The target is a DivIVA domain-containing protein from Streptosporangiaceae, possibly a single domain of it: MRDRHLVDDVNEPASRYAFDVVMRGYDRHLVHDLLQRVEKTLTGTANELERITPDAIRMAKLKVAFRGYHRSQVDAALLDCVRRLEKA

The starting binder is this nanobody, numbered sequentially along its chain: EVQLVESGGGLVEAGGSLRLSCVASGLNLFLYAMAWFRQVPGQEREFVSHINQAGTRTYYADSVKGRFTISRDNAKNAMYLQMNELKPDDTAVYYCAALGNRDADRPRPESYDFWGQGTQVTVSS

The two are predicted to dock like this:
Amino acid sequence: MRDRHLVDDVNEPASRYAFDVVMRGYDRHLVHDLLQRVEKTLTGTANELERITPDAIRMAKLKVAFRGYHRSQVDAALLDCVRRLEKA
Amino acid sequence: EVQLVESGGGLVEAGGSLRLSCVASGLNLFLYAMAWFRQVPGQEREFVSHINQAGTRTYYADSVKGRFTISRDNAKNAMYLQMNELKPDDTAVYYCAALGNRDADRPRPESYDFWGQGTQVTVSS
């Protein structure tokens, strides 16, 4: 069963990315953490521990979970994130 | 620790085929532009092929067009070079390289962030 979810956080508005939840997808907490740190970095609201660089994303360990986000959808989003960070 | 490891080289007769692999650890290959270069002792490294960060554009040196195909498998964190119709002039050490700081069509060799150790390809007549 495949569900599409916006990446939500009670402290953040509905995000730019949406992913299907599938069997053997990327860990949802991992993806949420990466995307949150990207948005905070881009808006200048990240503290020193939250700030993230393109290289950190490029080298992140992208764990697979029993139920997780669709891998190719997340891959595309992370590439977009890297490009957005490099333009800032 | 970042590593790029090439494999699949060897001795092959002219007209034959080889498939080279470049497997990465410590980085997510789908976020890098990737290239193959080759080098004959005493000569400069020669561009062979390049695939952009998105994997949507590929480029080839004129000497290998139509015979070589670059590809990538993100699930295996690997890049490949399929080499068909091999010629003695293709004899060289083949290197994979990764570039993360921007998406470029054919970056100069000194622009690449990471390099593999190389794999020998020898084509006999």

All structures here are models, and every effect on binding is a prediction that no experiment has tested.

What does R57->S do, given that the binder's R57, in CDR2, has no lasting contact with the target? The modelled interaction gets stronger. Serine makes no steady contact either, so the interface offers no direct explanation. This variant becomes the template.

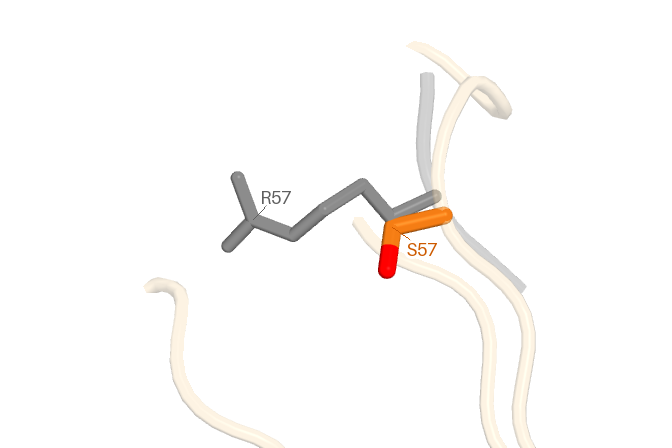
R57->S, with no target residue near enough to draw; close-ups show the old side chain in gray, the new in orange and target residues in blue. Throughout, dashed lines are the polar contacts of just the one model drawn; the text follows the consensus of the predictions, so the two can differ.

How does N28->R/R108->P fare? In CDR1, N28 hydrogen-bonds to the backbone of target I57, R58 and A60 and lies against R58 and L62, while R108 in CDR3 has no regular partner. The modelled interaction is far weaker, with no reliable binding pose. Arginine probably cannot reproduce the short amide's hydrogen bonds, though the proline may also be responsible.

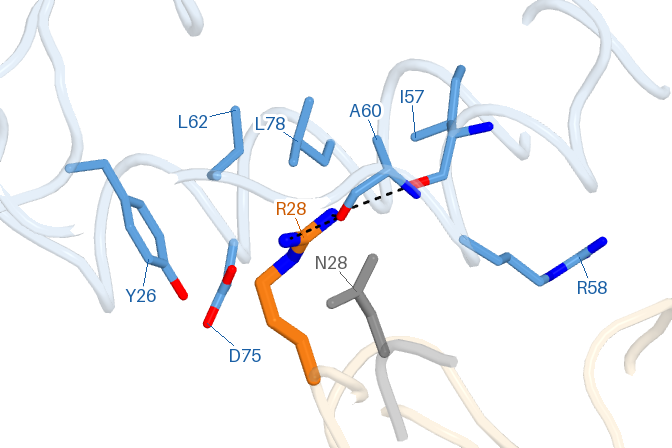
N28->R beside target I57, R58, A60 and L62.

The binder's R102, in CDR3, makes no steady target contact. What follows from R102->L? The modelled interaction weakens. Leucine does reach target R83 and E86, but evidently an added contact need not be a gain, and the template keeps arginine.

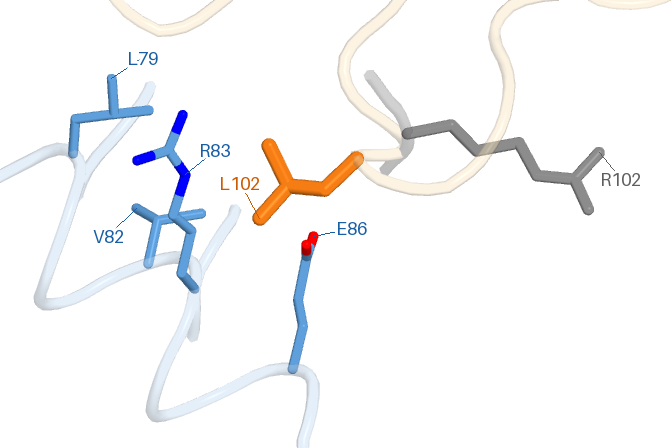
R102->L with target L79, V82, R83 and E86.

F30 in CDR1 rests against target L62, D75 and L78. What is the effect of F30->H? It greatly weakens the modelled interaction, and the binder cannot be placed with confidence. A smaller, more polar ring is probably a poor partner for the two leucines.

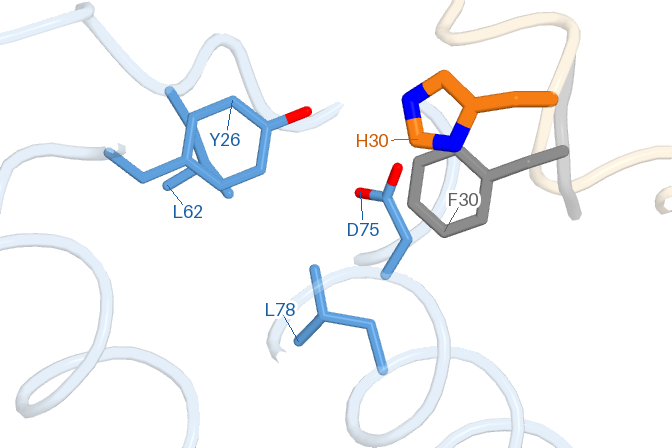
F30->H with target Y26, L62, D75 and L78.

What happens with Y32->R, which replaces a CDR1 ring lying against target R58? The modelled interaction becomes much weaker and no dependable pose emerges. The likely cost is twofold: R58 loses an aromatic neighbour and faces another positive charge.

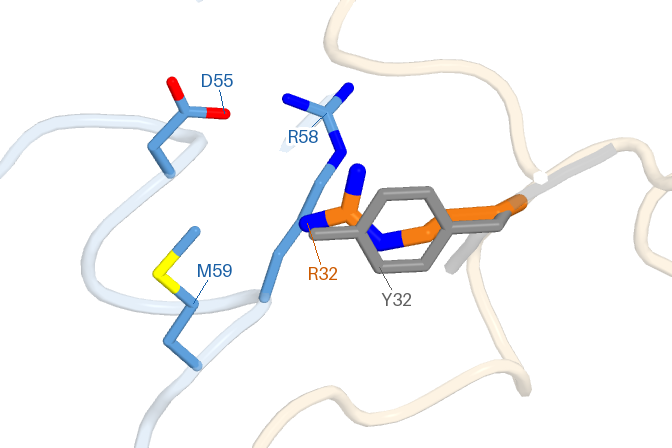
Y32->R, overlaid on the earlier design's pose, with target D55, R58 and M59.

G26 in CDR1 only grazes target M59. How does G26->Q compare? The modelled interaction is weaker. Glutamine still just brushes M59, although the binder's L27 now settles against that residue. The contacts do not explain the loss; perhaps the loop benefits from glycine's backbone freedom.

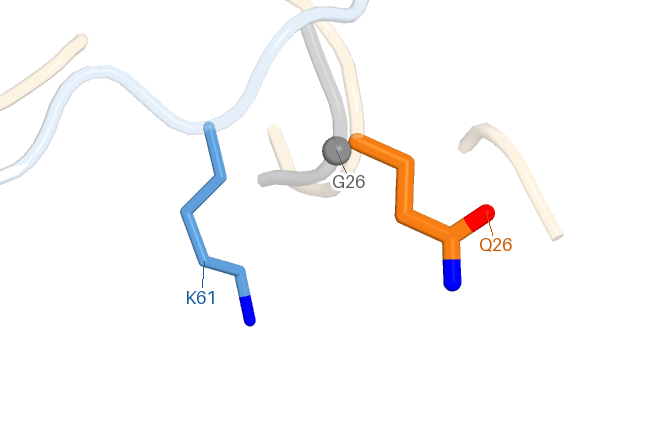
G26->Q near target K61.

What comes of L31->V? This CDR1 leucine sits among target I57, R58, L79 and V82, and its backbone hydrogen-bonds to R58. The modelled interaction weakens sharply, leaving the pose uncertain. Valine is hydrophobic too, but it is shorter and branches closer to the backbone, so it probably fills this site poorly.

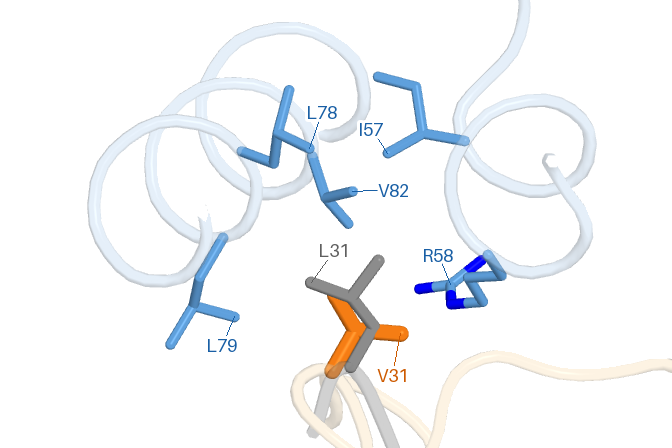
L31->V with target I57, R58, L78, L79 and V82.

Suppose the ring against target L62, D75 and L78 is exchanged through F30->L: what then? A much weaker modelled interaction results, without a trustworthy pose. Taken with histidine, this suggests that the site needs both the nonpolar character and the broad, flat shape of phenylalanine.

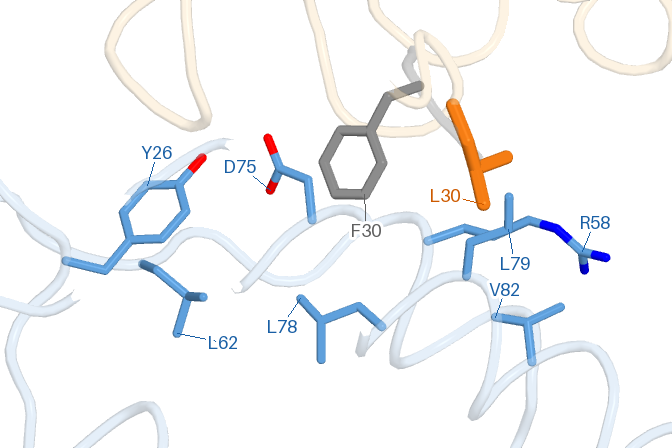
F30->L with target L62, D75, L78 and their neighbours.

What does Y32->F do to the binder's contact with target R58? It makes the modelled interaction stronger. The ring stays against R58, and the binder's L27 gains contact with M59, though that also occurred in the weaker G26->Q variant. The ring seems to be the useful part, with tyrosine's hydroxyl unnecessary or unhelpful. F32 joins S57 in the template.

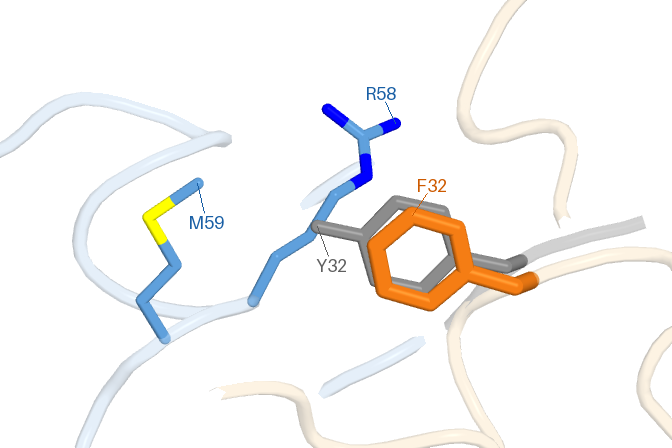
Y32->F with target R58 and M59.

G100 in CDR3 makes only glancing contact with target R58. What is the result of G100->D? The modelled interaction is far weaker. Aspartate lies against R58 but also comes close to target D55, and repulsion between the two acids is the likely reason.

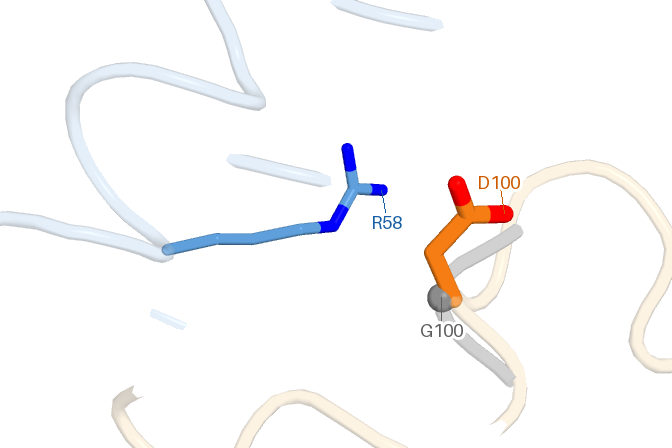
G100->D beside target R58.

And what of G100->S, at that same lightly touching position? The modelled interaction is essentially unchanged. Serine makes fuller contact with target R58 and, being neutral, presumably avoids the conflict with D55. The template keeps glycine.

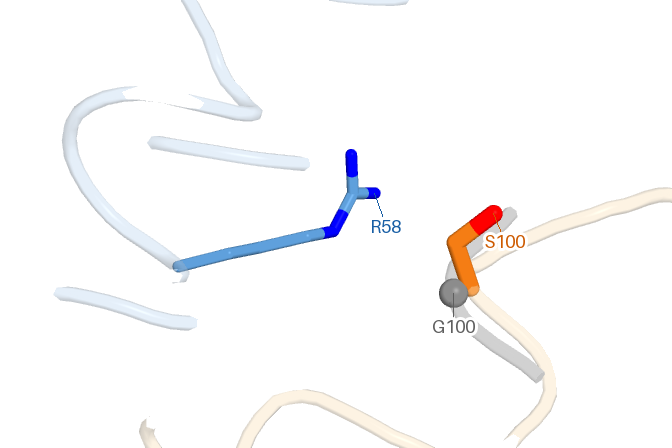
G100->S beside target R58.

N101 in CDR3 skims target R58 and E86. Where does N101->L lead? It leads to a weaker modelled interaction. Leucine meets target L79, V82 and R83, which looks like a reasonable match, so the contacts do not account for the result. Asparagine may suit the loop's own shape better.

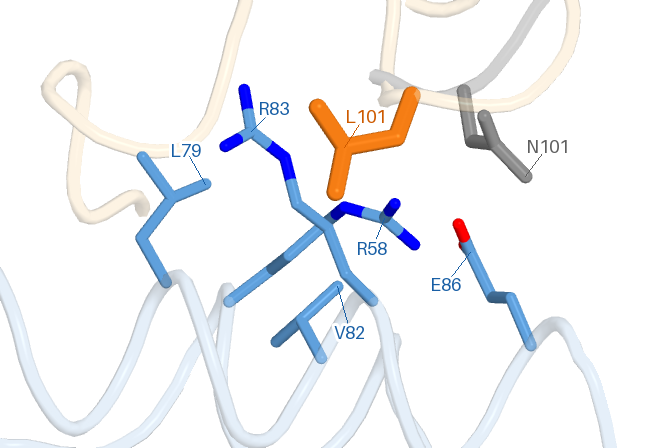
N101->L with target R58, L79, V82, R83 and E86.

How does the site formed by target I57, R58, L79 and V82 respond to L31->W? The modelled interaction gets much weaker, and no convincing pose is found. Tryptophan is probably too bulky. With valine also faring badly, the site appears selective for size and shape.

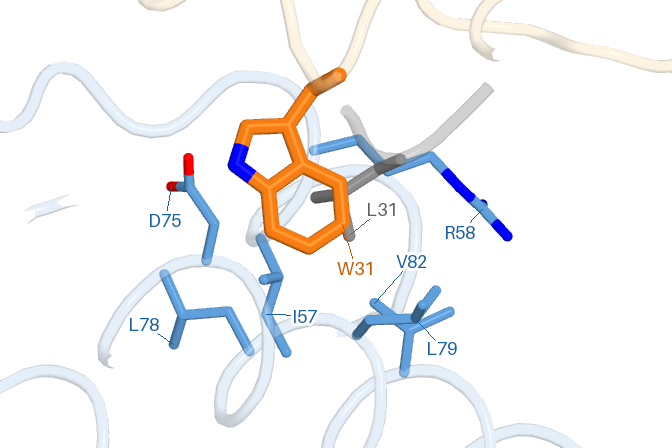
L31->W with target I57, R58, L79, V82 and nearby residues.

What happens when G100->S/R102->L are combined, replacing the glycine that grazes target R58 and an arginine with no steady contact? The modelled interaction strengthens. S100 lies against R58, and L102 lightly touches target L79 and R83. Alone, serine made no difference and leucine was unfavourable, albeit before F32 was present, so neither can take sole credit. The pair may settle CDR3 differently, or leucine's effect may depend on the template. Both are carried forward.

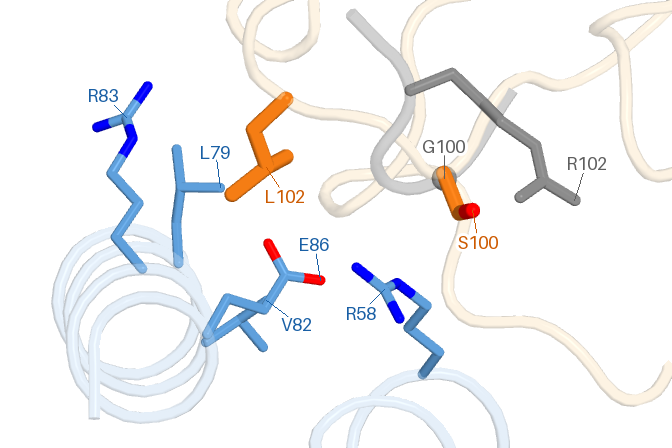
G100->S/R102->L with target R58, L79, V82, R83 and E86.

With the binder's S100 now against target R58, what does S100->D bring? The modelled interaction weakens greatly. Aspartate forms a salt bridge with R58 and a backbone hydrogen bond to it, yet again sits near target D55. The neighbouring like charge apparently outweighs the favourable pairing.

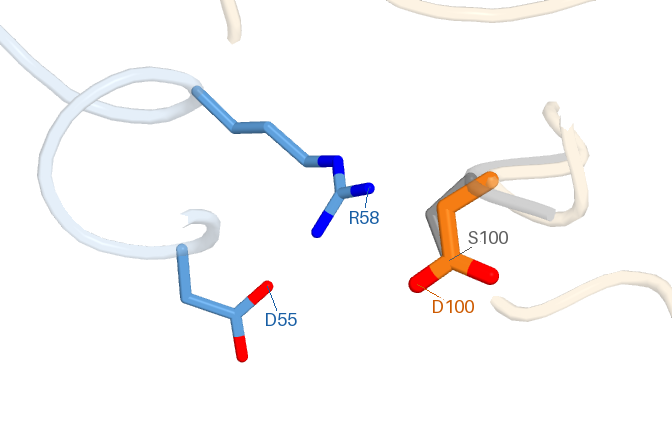
S100->D with target D55 and R58.

How does G26->V/L31->M turn out? The binder's G26 brushes target R58 and M59, and L31 nestles among I57, R58, L79 and V82. The modelled interaction is much weaker. Valine rests on M59, and methionine keeps leucine's partners while adding L78. Lost loop freedom or a less exact fit could be responsible, but the two substitutions cannot be separated here.

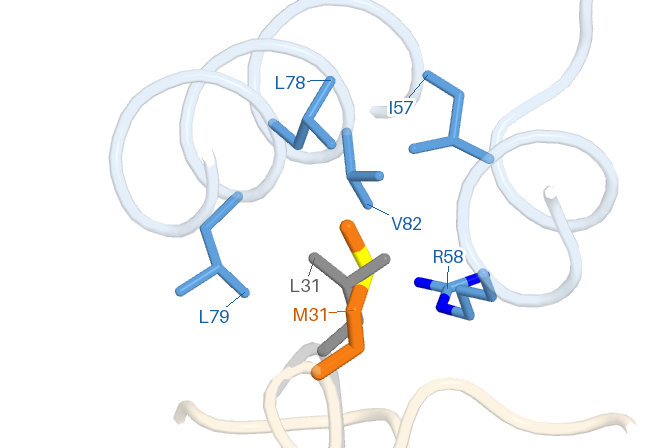
L31->M with target I57, R58, L78, L79 and V82.

What does F30->H do in the current template, where the ring still meets target L62, D75 and L78? Once more the modelled interaction is far weaker and the pose unresolved. The substitutions adopted elsewhere do not seem to relieve the dependence on phenylalanine.

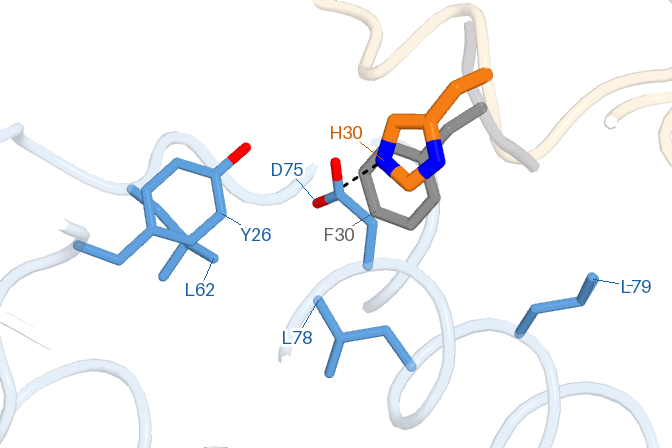
F30->H with target Y26, L62, D75, L78 and L79.

The binder's L102 is at the fringe of target L79 and R83. What is the effect of L102->N? The modelled interaction gets weaker. Asparagine keeps only a faint contact with R83, suggesting that in this template a nonpolar side chain near L79 is useful. Leucine stays.

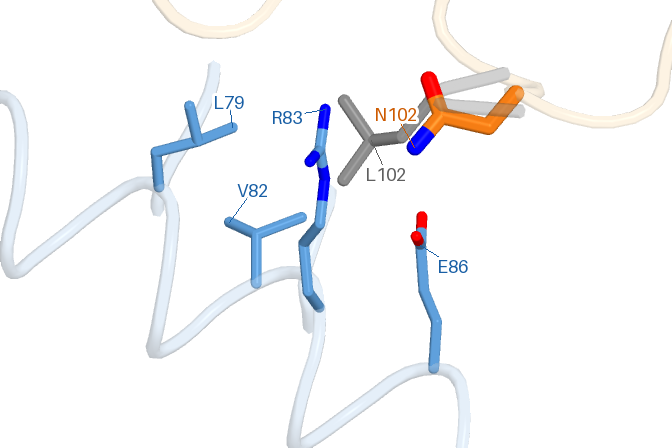
L102->N with target L79, V82, R83 and E86.

The best design overall carries R57->S/Y32->F/G100->S/R102->L. Its modelled interaction is much stronger than that of the starting nanobody, and its interface is predicted with confidence: EVQLVESGGGLVEAGGSLRLSCVASGLNLFLFAMAWFRQVPGQEREFVSHINQAGTSTYYADSVKGRFTISRDNAKNAMYLQMNELKPDDTAVYYCAALSNLDADRPRPESYDFWGQGTQVTVSS

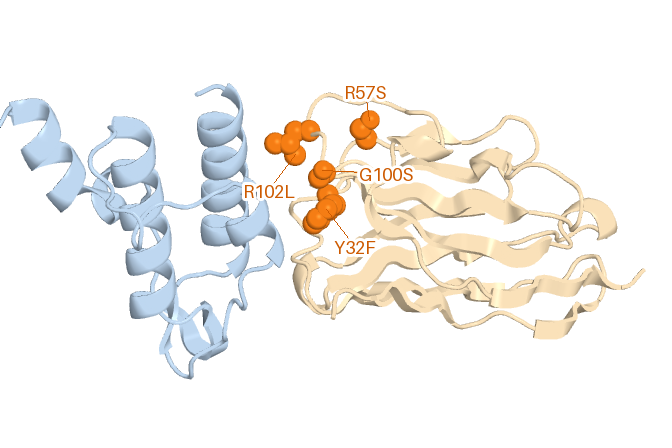
The final complex, with the target in pale blue, the binder in pale orange and side chains that differ from the start as orange spheres.

What, then, does this target want from a binder? The predictions favor an interface carried by CDR1. N28 supplies hydrogen bonds to the backbone of target I57, R58 and A60, although it was never substituted alone. Position 30 wants phenylalanine against target L62, D75 and L78. Position 31 wants leucine among I57, R58, L79 and V82, and position 32 an aromatic ring against R58, preferably without a hydroxyl. Around this core, the binder's L27 and F114 cover target M59, and Q53 meets L79.

At the edges, the models favor a small neutral residue at binder position 100, with serine there paired with leucine at 102. They also favor keeping G26 and N101, and prefer serine to arginine at 57 for reasons the contacts do not reveal. They argue against resizing the side chains at 30 and 31, a positive charge at 32, and an acid at 100, where target D55 lies close by. Added contacts, even a salt bridge, are no assurance of stronger predicted binding.